# Fitting a minibinder to a GYD domain-containing protein

The site on this GYD domain-containing protein, from a Chloroflexota bacterium, posed a mixed chemical problem. Hydrophobic side chains lay beside charged groups and exposed backbone, so a binder had to cover the greasy surface while compensating polar atoms for the water they lost.

Target sequence: MPKYVVLVNFTDQGIREQQDTSGRAARTKEREARMKELGVTQEAIYLTMGPYDRVVVWDAPSDEAMATFSLWLGRQGGIRTLTMPAFTGAEAASIQA

Starting sequence of the 63-residue minibinder: SSSSVVPVYFKDKNGKEVKLEIRNIADAIAKARAFAKANADDDDFDEEFFFVLSVLFRALREQ

Predicted starting complex, target first:
């Protein structure tokens, strides 16, 4: 399944939302439901020290599914993302120039 | 030597404001763990810890 490496920063709204314990579980449930609808699964997540708050690896069935999920994430207003299609070493070895 | 403390405000499970004061990464981890222990439902500890820690790491980065 295609992989996407996603660099994540919280917006000011997103930080305020995470500072409030109420509602956090509901937002997680909503995100997980949207992921299930689109066939997106989270392979890995890291909190990072640097210019980004997190690095996430998602699997998605297509560029269109990942783009749809990314637009939905943006509409929630809590994060900004930079998405990079990514390949394992094995996958990269099969790519022809 | 710096003894700077970064204050970060949270609203707990009861809607009360809680001030967490952190100096560094280790302190942020300990404080996030304690907050999550106090505020997480039965199965939500790891997720609460993760999100609280994300906020604290962001606050340290912006200092």

The binder's first strand paired with the target backbone around Gln19 and Thr21, while its second helix supplied most of the side-chain contacts. Every structure and binding effect described here was computed rather than measured. Each trial was built on the running best, initially the starting design, and compared with it.

## Trial 1: V8D and E48D

Looking at V8D with E48D, the predicted binding verdict was unfavorable. Binder Val8 had only grazed target Gln19, whereas binder Glu48 had hydrogen-bonded to target Thr21 and formed a salt bridge with Arg24. The shorter aspartate may have fallen short of these partners, but the variant could not be placed reliably, and neither substitution was tested alone. Both were dropped.

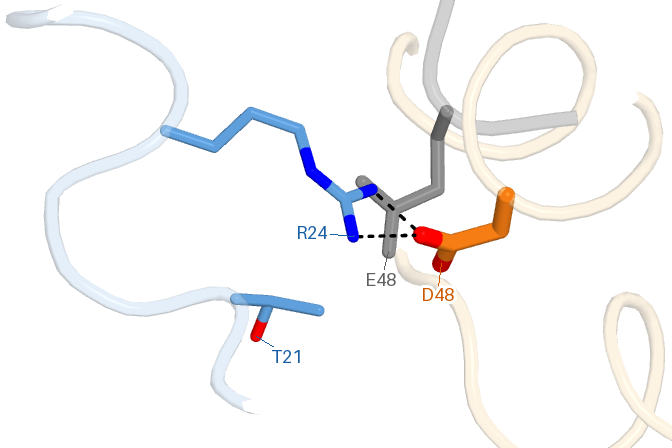
E48D beside target Thr21 and Arg24, with the old side chain gray, the new one orange and target residues blue. Only one of the repeated predictions is pictured each time, with dashes for its possible hydrogen bonds; a bond that most other predictions lack is treated as absent in the text.

## Trial 2: F50R

The F50R mutant was classified as affinity-reducing in the prediction. In the second helix, binder Phe50 had rested against target Ile45, Leu47 and Arg54. No dependable binding geometry emerged with arginine, perhaps because it brought an uncompensated positive charge near target Arg54. The starting design stayed.

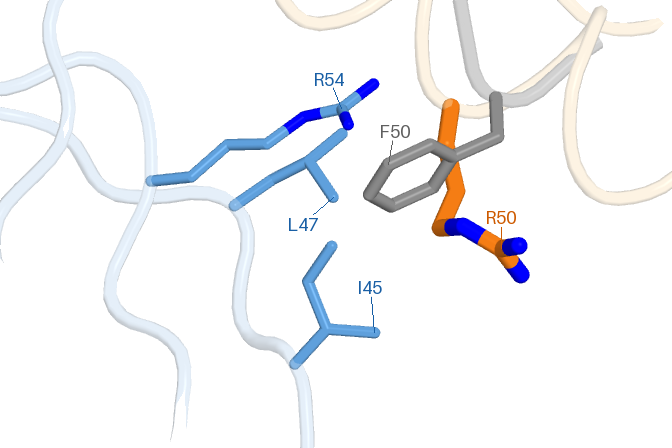
F50R with target Ile45, Leu47 and Arg54.

## Trial 3: Y9I

Modeling suggested that, upon Y9I, the binder retained its affinity for the target. Both residues hydrogen-bonded to target Gln19 through the binder's strand backbone, which probably explained the tolerance. Elsewhere, binder Glu47 came near the like-charged target Glu32. The substitution was not kept.

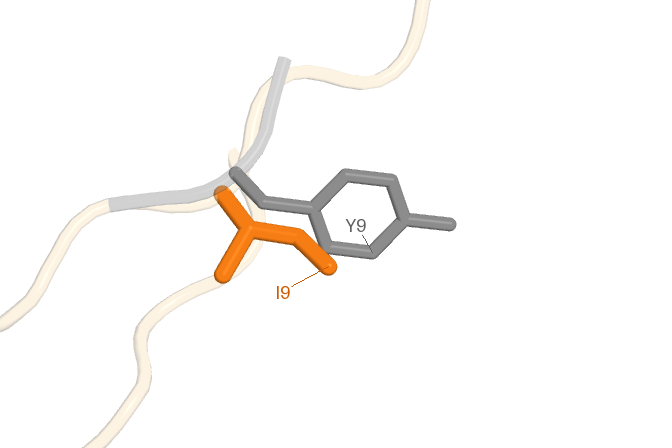
Y9I, with no target residue near enough to be drawn.

## Trial 4: F10L and F57L

For F10L with F57L, the computed binding verdict was unfavorable. Binder Phe10, on the strand, had touched target Gln19, and binder Phe57, on the second helix, had covered target Leu47 and Met49. Losing both rings may have loosened the packing, but the variant's placement was too uncertain to tell. Both phenylalanines stayed.

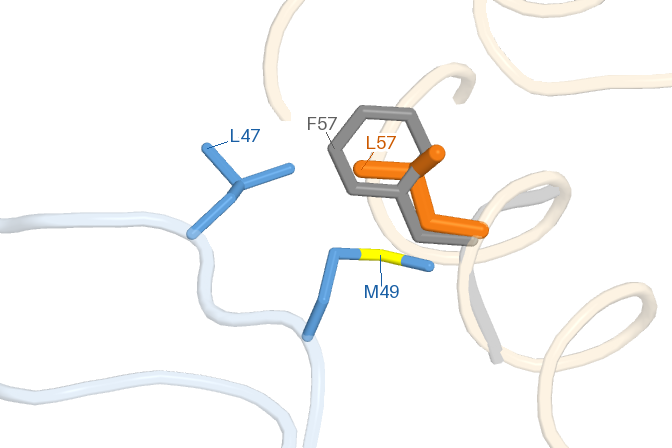
F57L near target Leu47 and Met49, with the variant superimposed on the earlier design's pose.

## Trial 5: I25V

The I25V mutant was predicted to be affinity-neutral. Shortening this first-helix residue removed its steady contact with target Met49, suggesting that the contact mattered little. Meanwhile, binder Glu47 gained a salt bridge to target Arg31 but approached Glu32. The running best was unchanged.

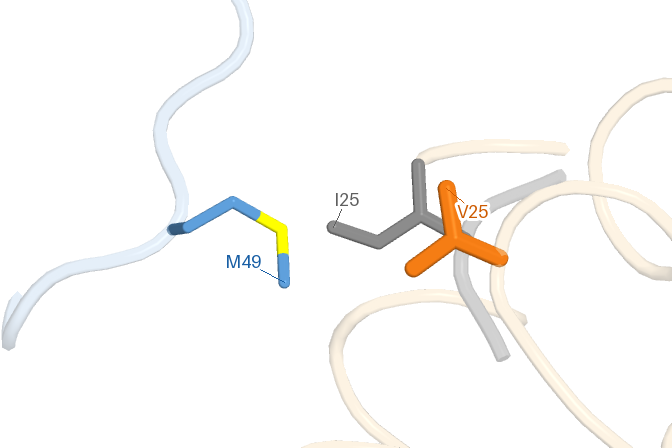
I25V beside target Met49.

## Trial 6: F35L and R61M

Modeling suggested that the binder held its affinity upon F35L and R61M. In the first helix, Leu35 lost the faint contact that Phe35 had made with target Thr21. In the second, Arg61 had formed a salt bridge with target Asp53 and hydrogen bonds to the Gly50 and Tyr52 backbone. Methionine instead lay against target Met49, possibly offsetting the lost polar bonds. Neither substitution was carried forward.

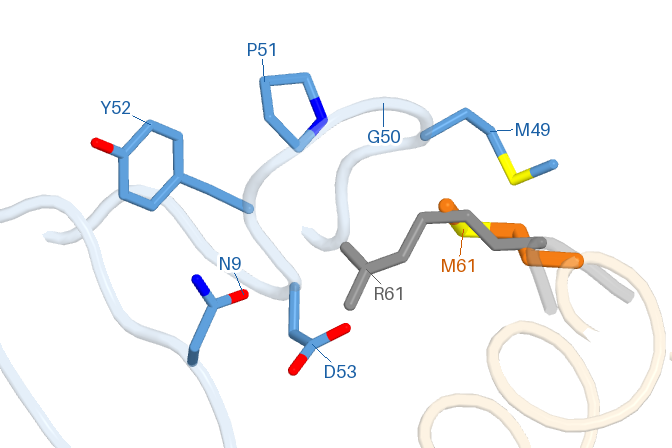
R61M among target Met49, Gly50, Tyr52 and Asp53.

## Trial 7: R58Y

Looking at R58Y, the predicted binding verdict was neutral. Tyrosine preserved this helical position's packing against target Ile15, but gave up a hydrogen bond to the target's Phe10 backbone and a salt bridge to Asp53. Those bonds may have barely repaid the cost of stripping water from arginine. Binder Arg58 remained.

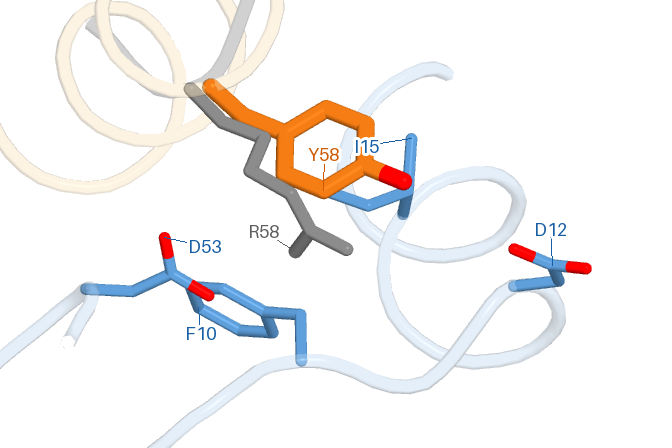
R58Y with target Phe10, Asp12, Ile15 and Asp53.

## Trial 8: R61K

The R61K mutant was computed to be affinity-enhancing. Lysine kept the salt bridge to target Asp53 and the hydrogen bonds to the Gly50 and Tyr52 backbone. It also bonded to the target's Thr48 backbone and shifted its packing from Gly50 to Met49. Its compact ammonium group probably fitted among these backbone oxygens better than arginine's broad, flat tip. This variant became the running best.

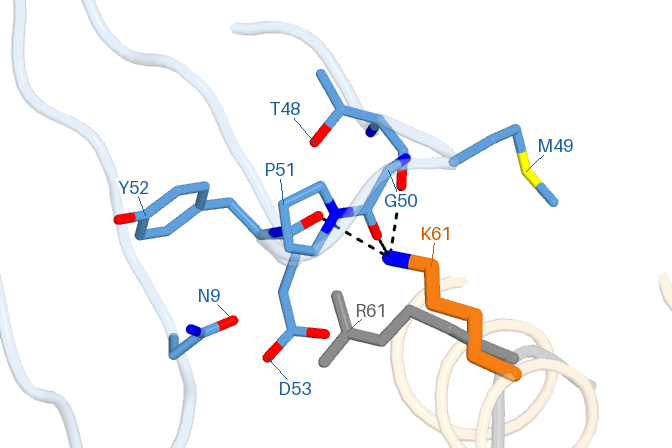
R61K among target Thr48, Met49, Gly50, Tyr52 and Asp53.

## Trial 9: E47R and K61W

Modeling suggested that, upon E47R and K61W, the binder lost affinity. Binder Glu47, in the second helix, had hydrogen-bonded to target Thr28, whereas arginine only brushed Thr28 and Glu32. Tryptophan covered target Met49 and Gly50 but kept only the Gly50 bond from lysine's polar network. Either loss could have contributed, and both substitutions were discarded.

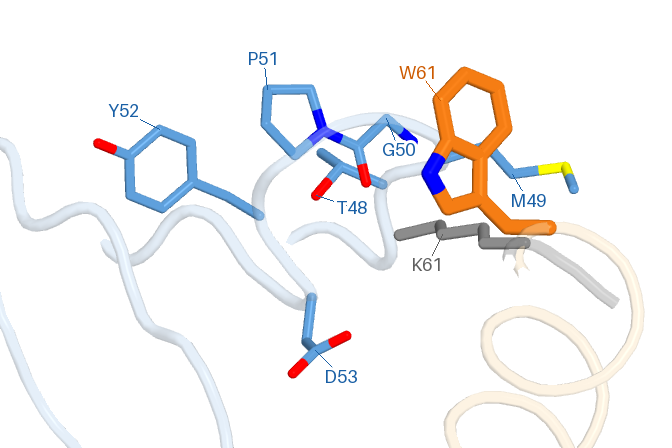
K61W beside the target stretch from Thr48 to Asp53.

## Trial 10: E48S

For E48S, the modeled binding verdict was neutral. The salt bridge from binder Glu48 to target Arg24 gave way to a marginal contact, suggesting that this ion pair contributed little overall. The running best kept its glutamate.

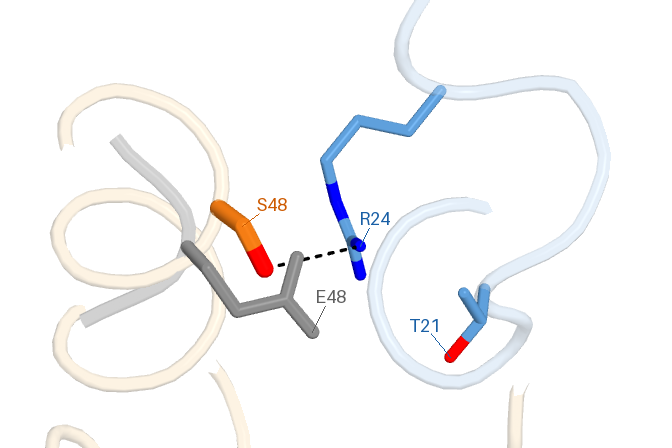
E48S with target Thr21 and Arg24.

## Trial 11: F50I

The F50I mutant was predicted to be affinity-reducing. Phenylalanine had spanned target Ile45, Leu47 and Arg54, but isoleucine reached only Leu47. Binder Glu47 also lost its hydrogen bond to target Thr28. Hydrophobicity without reach seemed insufficient here, and the substitution was dropped.

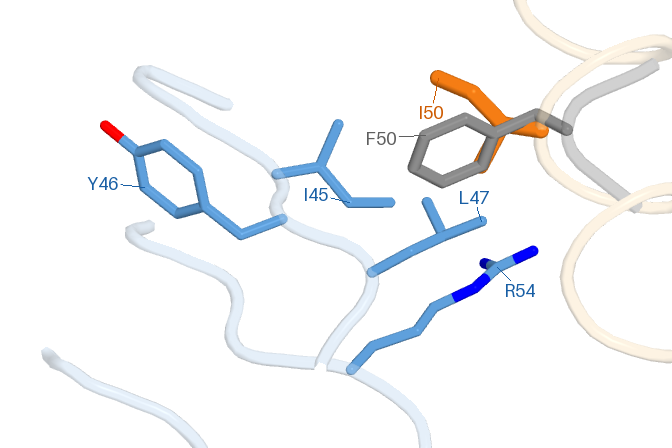
F50I near target Ile45, Tyr46, Leu47 and Arg54.

## Trial 12: I25V and V55L

Modeling suggested a loss of affinity upon I25V and V55L. Binder Val25 again fell away from target Met49. In the second helix, Leu55 added target Phe10 and Ile15 to valine's contacts with Gln18 and Gln19, while binder Arg58 lost its bond to the target's Phe10 backbone. Since I25V had been neutral in an earlier background, crowding by leucine was plausible, though unproven. Neither was kept.

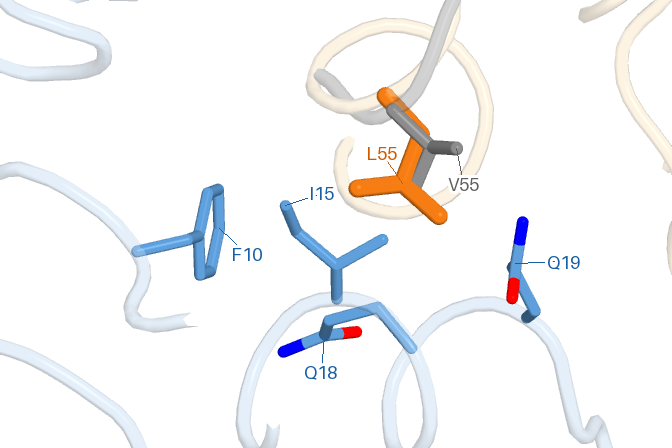
V55L among target Phe10, Ile15, Gln18 and Gln19.

## Trial 13: K11L and D12E

Looking at K11L with D12E, the predicted binding verdict was strongly unfavorable. Binder Lys11 had paired its backbone with target Gln19 and Thr21 and leaned on Asp20, while binder Asp12 had scarcely met target Thr21. The discarded variant had no trustworthy bound arrangement. Disturbed strand pairing was one possibility, although leucine offers the same backbone groups, so the cause remained unclear.

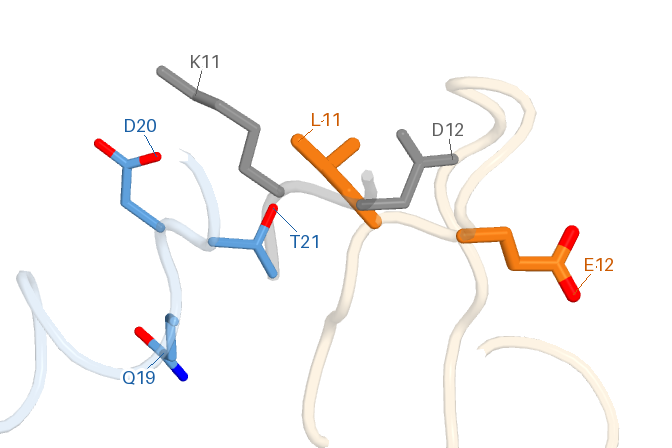
K11L and D12E beside target Gln19, Asp20 and Thr21.

## Trial 14: K61A

The K61A mutant was classified computationally as affinity-reducing. Alanine merely grazed target Gly50, losing lysine's hydrogen bonds, salt bridge and packing. Contacts gained elsewhere, including a bond from binder Glu48 to target Thr21, apparently did not compensate. Lysine stayed.

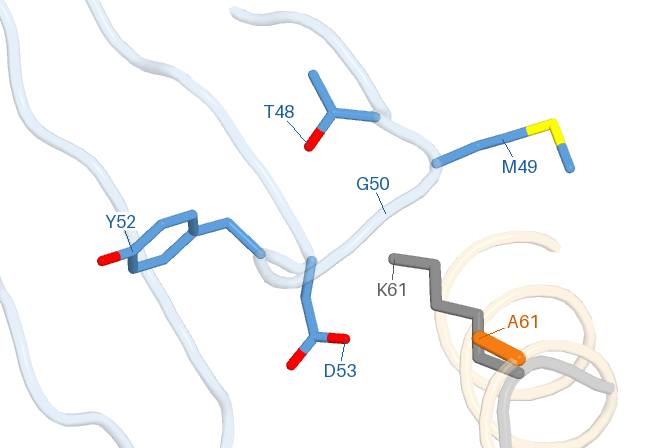
K61A with target Thr48, Met49, Gly50, Tyr52 and Asp53.

## Trial 15: S3G and F57L

Modeling suggested that, upon S3G and F57L, the binder retained its affinity. Binder position 3, in a loop, made no lasting target contact either way. Binder Phe57 had touched target Met49 in the running best, and leucine reached both Met49 and Leu47, so the ring appeared dispensable. The pair was not adopted.

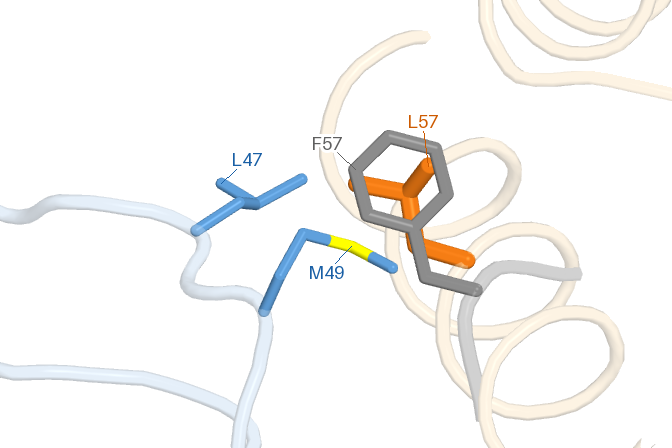
F57L against target Leu47 and Met49.

## Trial 16: F50R and S54D

For F50R with S54D, the computed binding verdict was favorable. Binder Arg50 maintained packing against target Ile45 and Leu47, although its charge lay near target Arg54. One helical turn along, binder Asp54 replaced serine's hydrogen bond to target Arg54 with a salt bridge, and touched target Leu47 as well as Phe10. Binder Glu47 lost its bond to target Thr28.

F50R alone had lowered predicted affinity in the starting design, so aspartate may have balanced the neighboring positive charges. S54D was never tried alone, however, leaving open whether arginine helped or was merely tolerated. Both joined Lys61 in the running best.

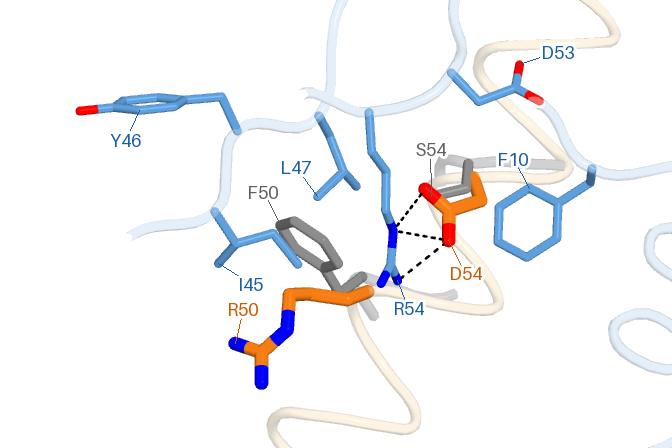
F50R and S54D among target Phe10, Ile45, Leu47 and Arg54.

## Trial 17: F51A

The F51A mutant was predicted to be strongly affinity-enhancing. Alanine kept this helical position's contacts with target Gln18 and Arg24 but no longer touched Arg54. Binder Glu48 now packed against and hydrogen-bonded to target Thr21, and binder Asp54 gained a hydrogen bond to target Gln18 while leaving Leu47. Binder Glu47 also escaped the like charge of target Glu32. Removing the ring may have let the helix settle into a better polar fit. The substitution was kept.

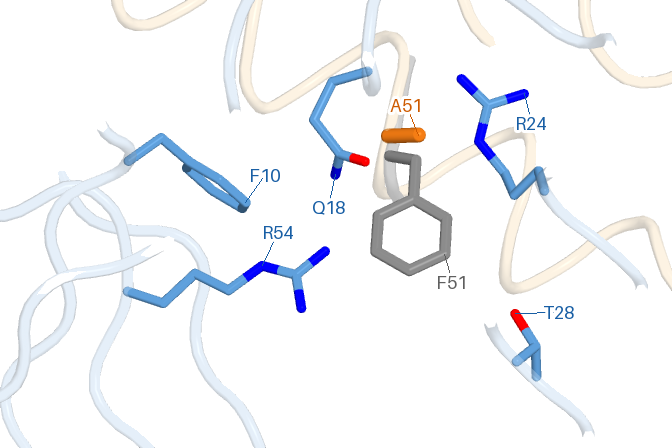
F51A with target Phe10, Gln18, Arg24, Thr28 and Arg54.

## The design with F50R, F51A, S54D and R61K

The best design overall had this sequence: SSSSVVPVYFKDKNGKEVKLEIRNIADAIAKARAFAKANADDDDFDEEFRAVLDVLFRALKEQ

Its predicted binding was far better than that of the starting design, and its interface was modeled with confidence.

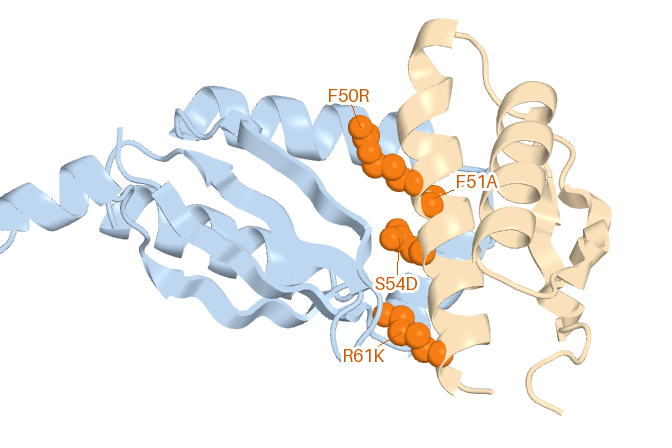
The whole final complex, with the target pale blue, the binder pale orange and side chains that differ from the start as orange spheres.

## What this target wanted from a binder

The predictions favored a binder strand paired with target Gln19 and Thr21 through positions 9 and 11, alongside a helix bearing well-placed charges. Lysine at binder position 61 suited target Asp53 and the nearby backbone. Aspartate at 54, introduced with arginine at 50, met target Arg54, and in that setting alanine was much preferred to phenylalanine at binder position 51.

Binder positions 50, 53 and 57 covered the target's hydrophobic Ile45, Leu47 and Met49. The models favored a long side chain at binder position 50, and accepted leucine at 57, serine at 48 and tyrosine at 58.

The predictions argued against alanine at binder position 61, isoleucine at 50, and arginine at 50 without the accompanying aspartate. Less directly, since these came in paired substitutions, they also discouraged enlarging binder Val55, placing tryptophan at 61, or altering Lys11 and Asp12 together.